The target is the 3-hydroxyacyl-[acyl-carrier-protein] dehydratase FabZ from Burkholderiales: MNEPAVHLTRRVAHDHPAFAGHFPGQPLWPGVLLLAEVMEALQAAPALAARLGERPTLAQAKFLAPVGPGDTLVVLLYDEPRGLRFELRRGEVLAASGLLLPEAAA

The starting binder is a nanobody of 122 residues: EVQLVESGGGLVQPGRSLTLSCAASGFISRYGVMGWYRQAPGKQRELVAAIFSGIIIQADSVKGRFTISRDNAKNSIYLQMNSLRPEDTALYYCALDQGDIAAIRAGNPDYWGQGTQVTVSS

Structure prediction before any mutation:
Amino acid sequence: MNEPAVHLTRRVAHDHPAFAGHFPGQPLWPGVLLLAEVMEALQAAPALAARLGERPTLAQAKFLAPVGPGDTLVVLLYDEPRGLRFELRRGEVLAASGLLLPEAAA
Amino acid sequence: EVQLVESGGGLVQPGRSLTLSCAASGFISRYGVMGWYRQAPGKQRELVAAIFSGIIIQADSVKGRFTISRDNAKNSIYLQMNSLRPEDTALYYCALDQGDIAAIRAGNPDYWGQGTQVTVSS
Repeated sequence: MNEPAVHLTRRVAHDHPAFAGHFPGQPLWPGVLLLAEVMEALQAAPALAARLGERPTLAQAKFLAPVGPGDTLVVLLYDEPRGLRFELRRGEVLAASGLLLPEAAA
Repeated sequence: EVQLVESGGGLVQPGRSLTLSCAASGFISRYGVMGWYRQAPGKQRELVAAIFSGIIIQADSVKGRFTISRDNAKNSIYLQMNSLRPEDTALYYCALDQGDIAAIRAGNPDYWGQGTQVTVSS
């Protein structure tokens, strides 16, 4: 359980369209975009993605540090019995973390 | 500027179902989060459910009974409320935030609707 099922690195573009519309004085990625990066990274682990389903539930989310232009974002996904635990790191700094659970029956 | 229009509230008997709708207009970020809050008399407004990019946040008190869905083409969300109970009686508000999940979880989204009343009573 100490090793991530997915370990990816993504660069945050200086001109990413999210910066202009959301935080014009201090351009930062919104939390939804950070979670979208988690979902993109999940494609590298198809078995885990299949267990979560198309509409996973966000059980926990912490947004601990900003992510801005030019940052390098490390995306770590851990396959756990309850679901997917994720961490988003900017260098050594934990920027976000949380837990996604499989969708409960509707 | 964003405007949110709720509909579908009403008086229903316990055990019955009701579907709420919310249509959003104006500028909506592609990172927009839409959700439902409710406020019962004498209580604080609480998050019921929110949806963004297929990911769902849902209150434990409605788990298994309420289902949120979103139609991105219509910028609309829906709340299917099954097995309604008297304690579900509240003013239900649609809300939208342009991308801040923490704001949604804290009950401080960018925009609020005017609310639609749901009353569950014999």

The site is largely hydrophobic, taking in the target's helical residues G31, V32, L35 and M39, its strand residues L58 and F63, and nearby loops. Numbering runs sequentially along each chain and follows no antibody scheme. All structures and binding outcomes here are predictions, with no experimental measurements behind them.

## Design 1: I57V

The binder's I57, in CDR2, rests against target L58, so what happens when I57V trims it by one carbon? The design is predicted to bind more weakly than the start. Its pose is uncertain, but valine may be too short to reach the leucine.

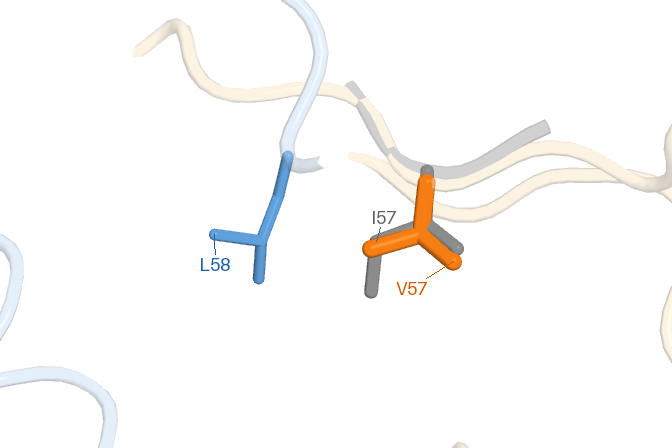
I57V beside target L58, with the old side chain gray, the new one orange and target residues blue. Throughout, dashed lines are the polar contacts of just the one model drawn; the text goes by what most predictions agree on, which may be fewer bonds.

## Design 2: V33M

What does V33M do in CDR1, where the binder's valine meets target V32? Predicted binding is reduced. No reliable structure emerges, though the longer, more flexible methionine may crowd a small space.

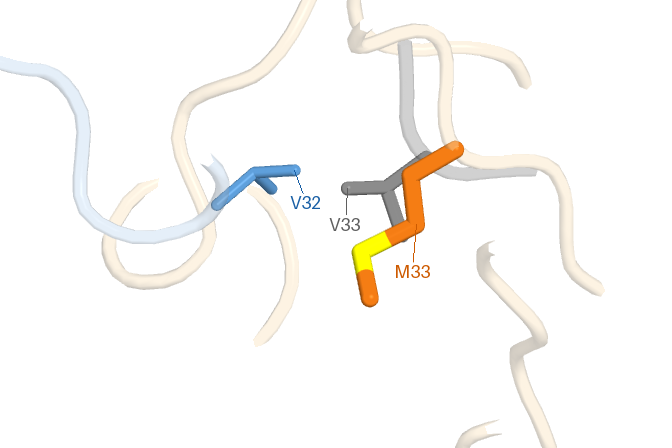
V33M with target V32.

## Design 3: Y31H and G99D

Y31 in CDR1 lies against target A18, P30, V32 and L33, while G99 in CDR3 forms backbone hydrogen bonds with target G31 and V32. How do Y31H and G99D fare together?

The pair scores below the start and cannot be placed with confidence. Histidine offers less nonpolar surface, and aspartate adds charge where the backbones meet, so either could be responsible.

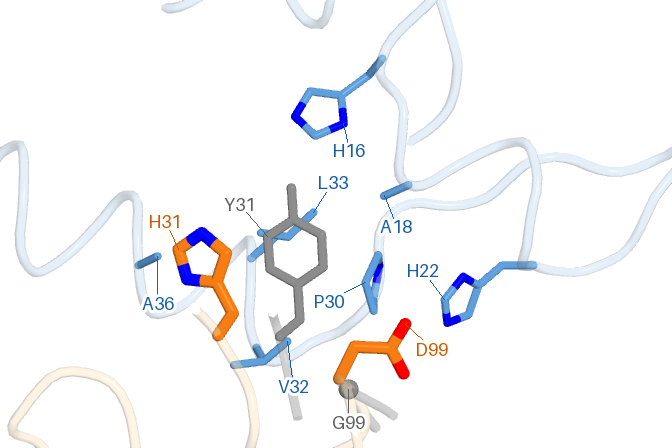
Y31H and G99D with target residues including A18, P30, V32 and L33.

## Design 4: I56T

I56 in CDR2 leans on target R55 and pairs its backbone with target P56 and L58. What follows from the polar replacement I56T?

Predicted binding is essentially unchanged, and the replacement is not kept. Threonine preserves the backbone bonds and trades the R55 packing for a hydrogen bond to target T57, apparently an even exchange.

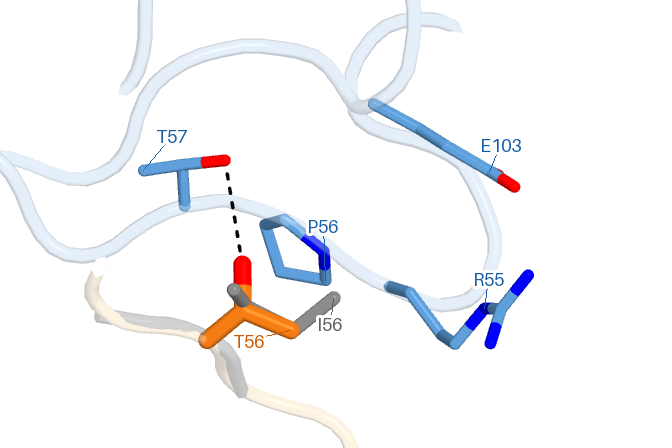
I56T with target R55, P56, T57 and E103.

## Design 5: I101M

In CDR3, I101 nestles among target G31, V32, L35 and F63, so how does I101M compare? Predicted binding is weaker. The new contacts are unresolved, but an unbranched chain may fit this hydrophobic patch less snugly.

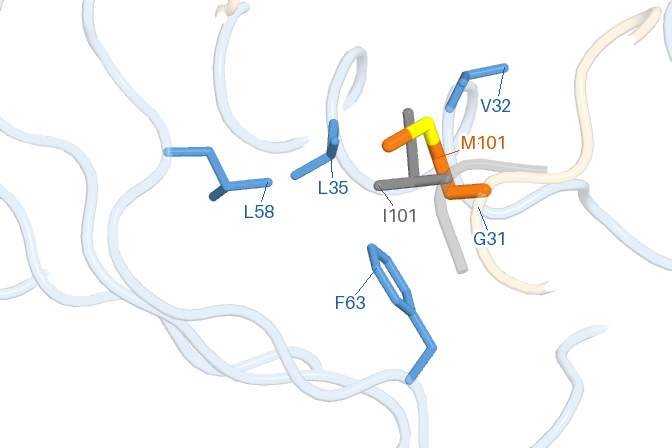
I101M with target G31, V32, L35, L58 and F63.

## Design 6: F52M

The ring of F52 in CDR2 covers target V32 and L35. What is the effect of F52M? This design scores below the start, with no dependable pose. Both residues are nonpolar, which suggests that the ring's broad, rigid shape matters.

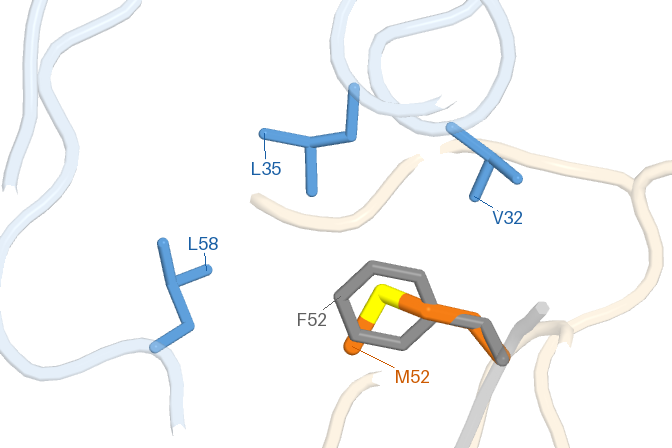
F52M with target V32, L35 and L58.

## Design 7: I55L

I55 in CDR2 contacts target M39 and L58. What happens when I55L moves its side-chain branch one carbon outward? The design is predicted to bind much more weakly. Its placement is unclear, but since the two residues are the same size, shape is the likely cause.

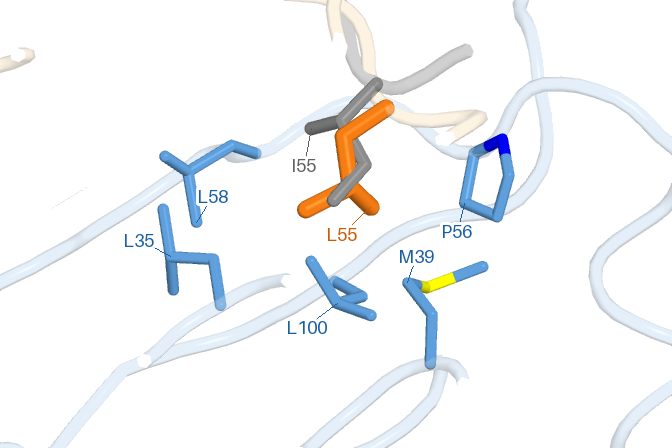
I55L with target L35, M39, P56, L58 and L100.

## Design 8: R105E

R105 in CDR3 only grazes target L58 and A59. Does reversing its charge with R105E matter?

Predicted binding stays about the same, so the start remains the best design so far. E105 brushes target A61, and the binder's V33 loses its packing against target V32. This peripheral position seems to have little preference between the two charges.

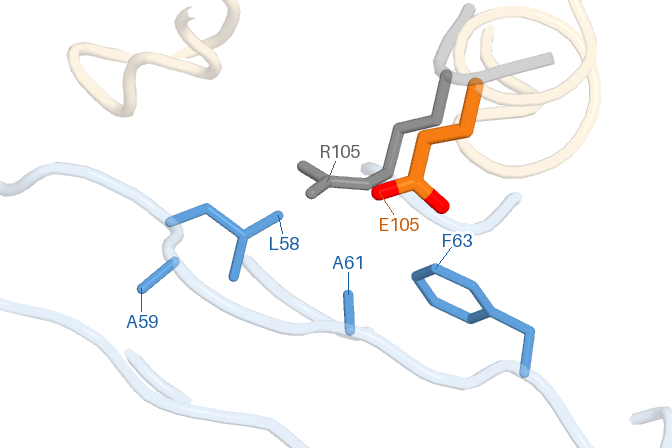
R105E with target L58, A59, A61 and F63.

## Design 9: I56M and I101H

What comes of combining I56M, at the contact with target R55, and I101H, at the patch formed by target G31, V32, L35 and F63? Predicted binding is reduced, and the complex is poorly defined. A polar ring may suit that patch badly, although neither replacement is tested alone.

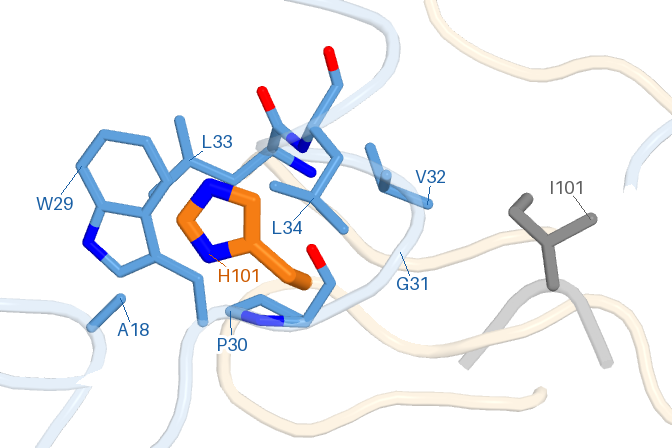
I101H, with the variant laid onto the earlier design's pose, near target residues including P30, G31, V32 and L33.

## Design 10: R105L

How does R105L fare, putting a nonpolar residue where arginine skims target L58 and A59? It is predicted to bind more tightly and becomes the best design so far.

L105 makes only glancing contact with target A61, so the contacts do not explain the gain. Given that glutamate makes little difference, this edge may prefer a hydrophobic side chain to either charge.

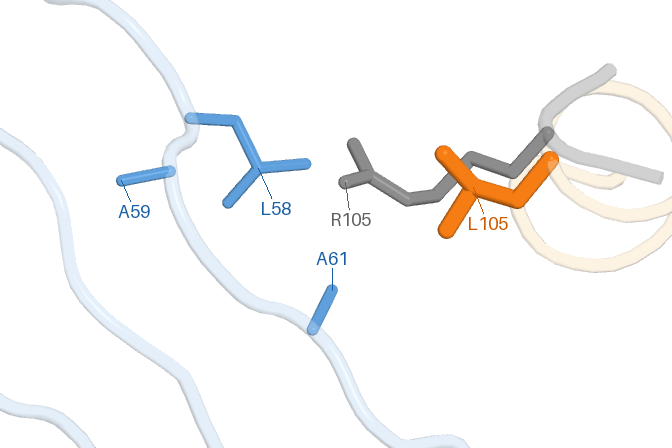
R105L with target L58, A59 and A61.

## Design 11: Y31N and I55L

With R105L carried forward, Y31 still meets target A18, P30, V32 and L33, and I55 meets target L35, M39 and L58. What do Y31N and I55L do together?

Predicted binding is far weaker, and no trustworthy pose results. I55L alone is already very costly in design 7, so any added harm from losing the tyrosine ring cannot be separated out.

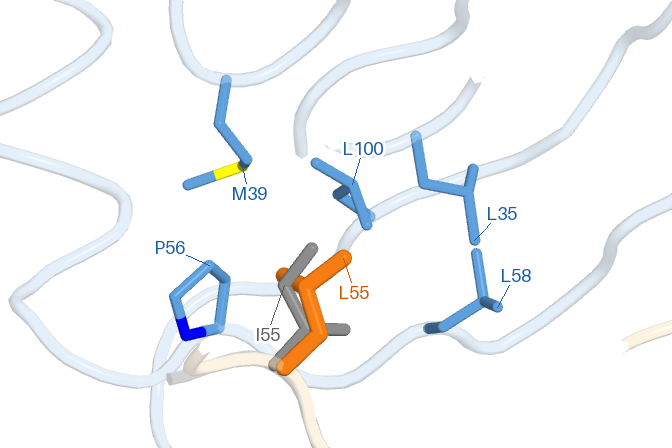
I55L among target L35, M39, P56, L58 and L100.

## Design 12: G99E

The backbone of G99 bonds to target G31 and V32, so what happens when G99E gives it a side chain? The result scores far below the best design so far. Its geometry is uncertain, but glycine probably allows a close approach or a loop shape that glutamate cannot match.

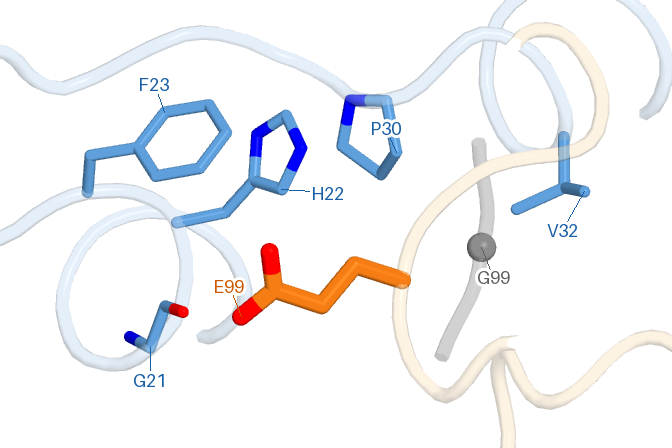
G99E with target G21, H22, F23, P30 and V32.

## Design 13: A102D

A102 in CDR3 just reaches target F63. What does the larger, acidic replacement A102D bring? Predicted binding is improved, and A102D joins R105L in the best design so far.

D102 now presses against F63, and the binder's D100 gains both packing and a hydrogen bond with target H22. Part of the benefit may therefore be indirect, with the loop settling so that a nearby residue can engage.

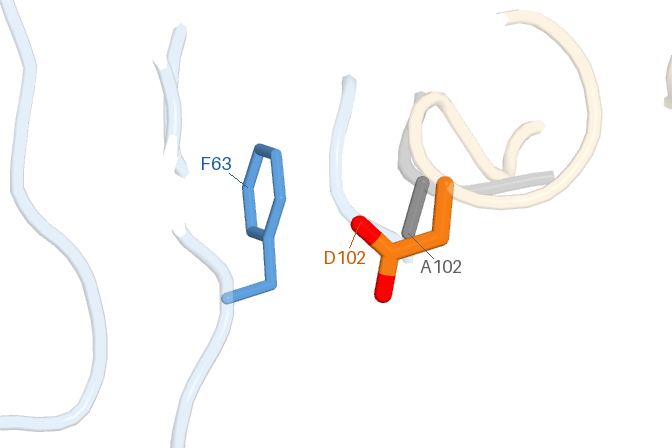
A102D with target F63.

## Design 14: G99D and I101G

G99D adds a side chain at the backbone bonds to target G31 and V32, while I101G removes one that touches those residues, L35 and F63. How does the combination score?

It falls far below the best design so far and has no clear pose. Crowding at position 99, lost packing at 101, or both could account for this.

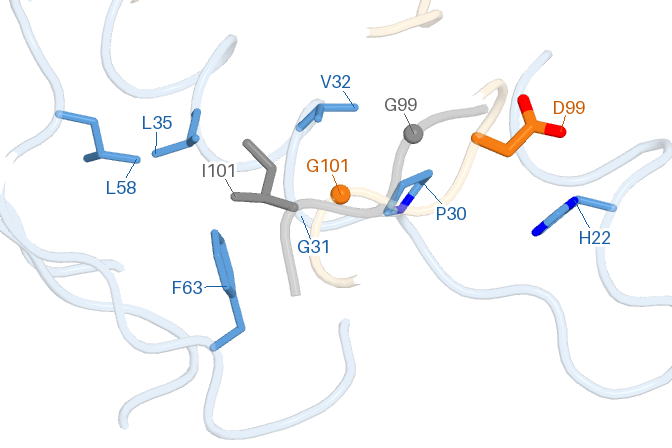
I101G and G99D with target residues including G31, V32, L35 and F63.

## Design 15: V33T

V33 now touches target V32 only lightly. What happens when V33T swaps a methyl group for a hydroxyl? Predicted binding is greatly reduced, and the binder's position is unresolved.

So faint a contact does not explain the drop. Since methionine also scores lower, a compact nonpolar residue here may help support the binder's own loops.

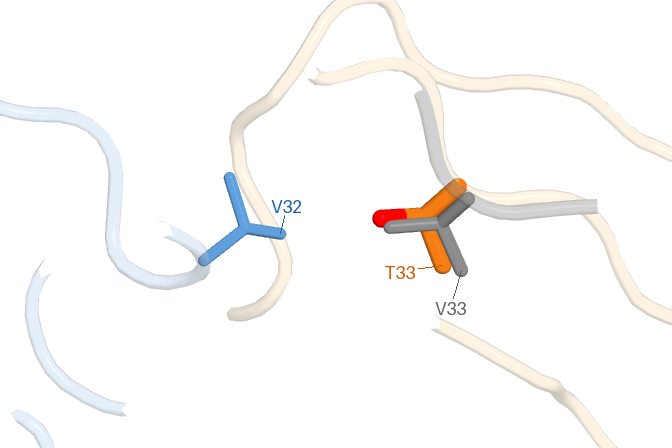
V33T with target V32.

## Design 16: R30D and I101V

R30 in CDR1 has no consistent target contact, whereas I101 sits against target G31, V32, L35 and F63. What results from R30D with I101V? Predicted binding is stronger, and both replacements are carried forward.

D30 likewise has no steady partner, and V101 keeps target G31, V32 and F63 while losing L35. These contacts offer no clear explanation, and neither replacement can be credited alone. Valine does retain isoleucine's branch next to the backbone, which methionine, histidine and glycine lack, and this may preserve the fit.

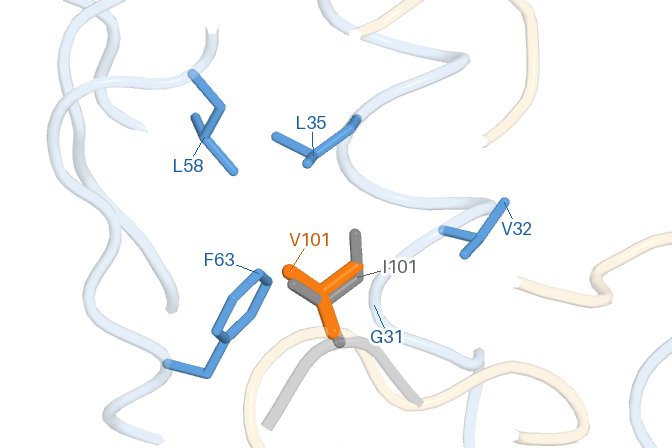
I101V with target G31, V32, L35, L58 and F63.

## Design 17: I55Q and D100S

I55 lies against target M39 and L58, and D100 hydrogen-bonds to target H22. What is the effect of I55Q with D100S?

The design is predicted to bind far more weakly and cannot be reliably positioned. Glutamine brings a polar group to a nonpolar contact, and serine may fall short of H22, but their separate effects are unknown.

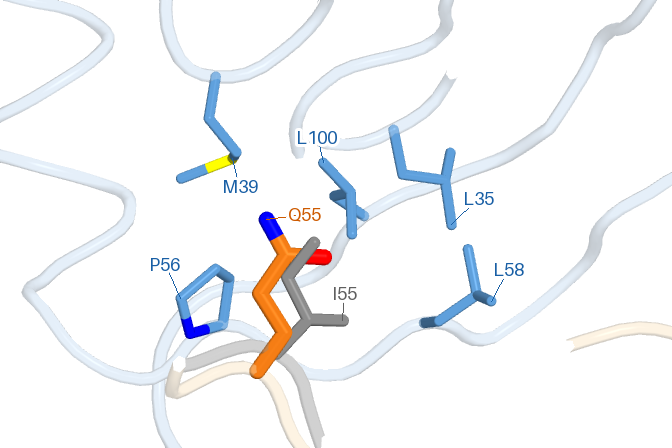
I55Q, with the variant laid onto the earlier design's pose, near target L35, M39, P56, L58 and L100.

## What the predictions favor

The best design overall is design 16, carrying R30D, I101V, A102D and R105L: EVQLVESGGGLVQPGRSLTLSCAASGFISDYGVMGWYRQAPGKQRELVAAIFSGIIIQADSVKGRFTISRDNAKNSIYLQMNSLRPEDTALYYCALDQGDVDAILAGNPDYWGQGTQVTVSS

Its predicted binding is far stronger than that of the start, and its interface is modelled with moderate confidence.

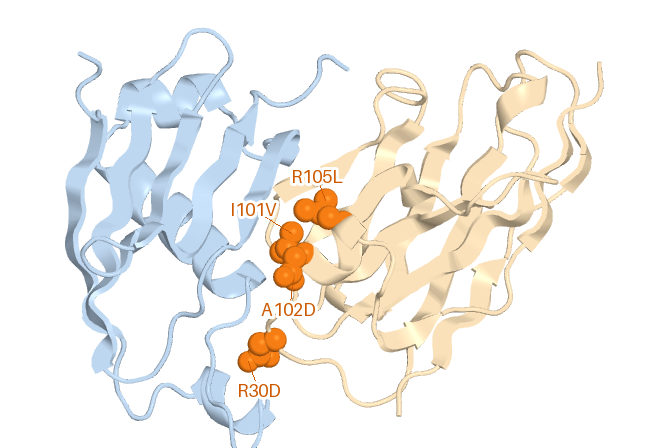
The whole final complex, with the target pale blue, the binder pale orange and side chains that differ from the start as orange spheres.

The predictions favor a closely fitted hydrophobic face on the binder. Aromatic Y31 and F52 surround target V32, isoleucines at 55 and 57 meet target L58, and a compact branched residue at 101 reaches target F63. Backbone hydrogen bonds from G99, position 56 and framework I68 hold this face in place, with position 56 accepting either isoleucine or threonine.

Around that core, the predictions favor aspartate at 102, the accompanying bond from D100 to target H22, and leucine at 105. They argue against acidic side chains at 99, longer or polar replacements for V33, and methionine at 52 or 101. Even conservative replacements at 55 and 57 weaken predicted binding, so shape appears to matter here as well as hydrophobicity.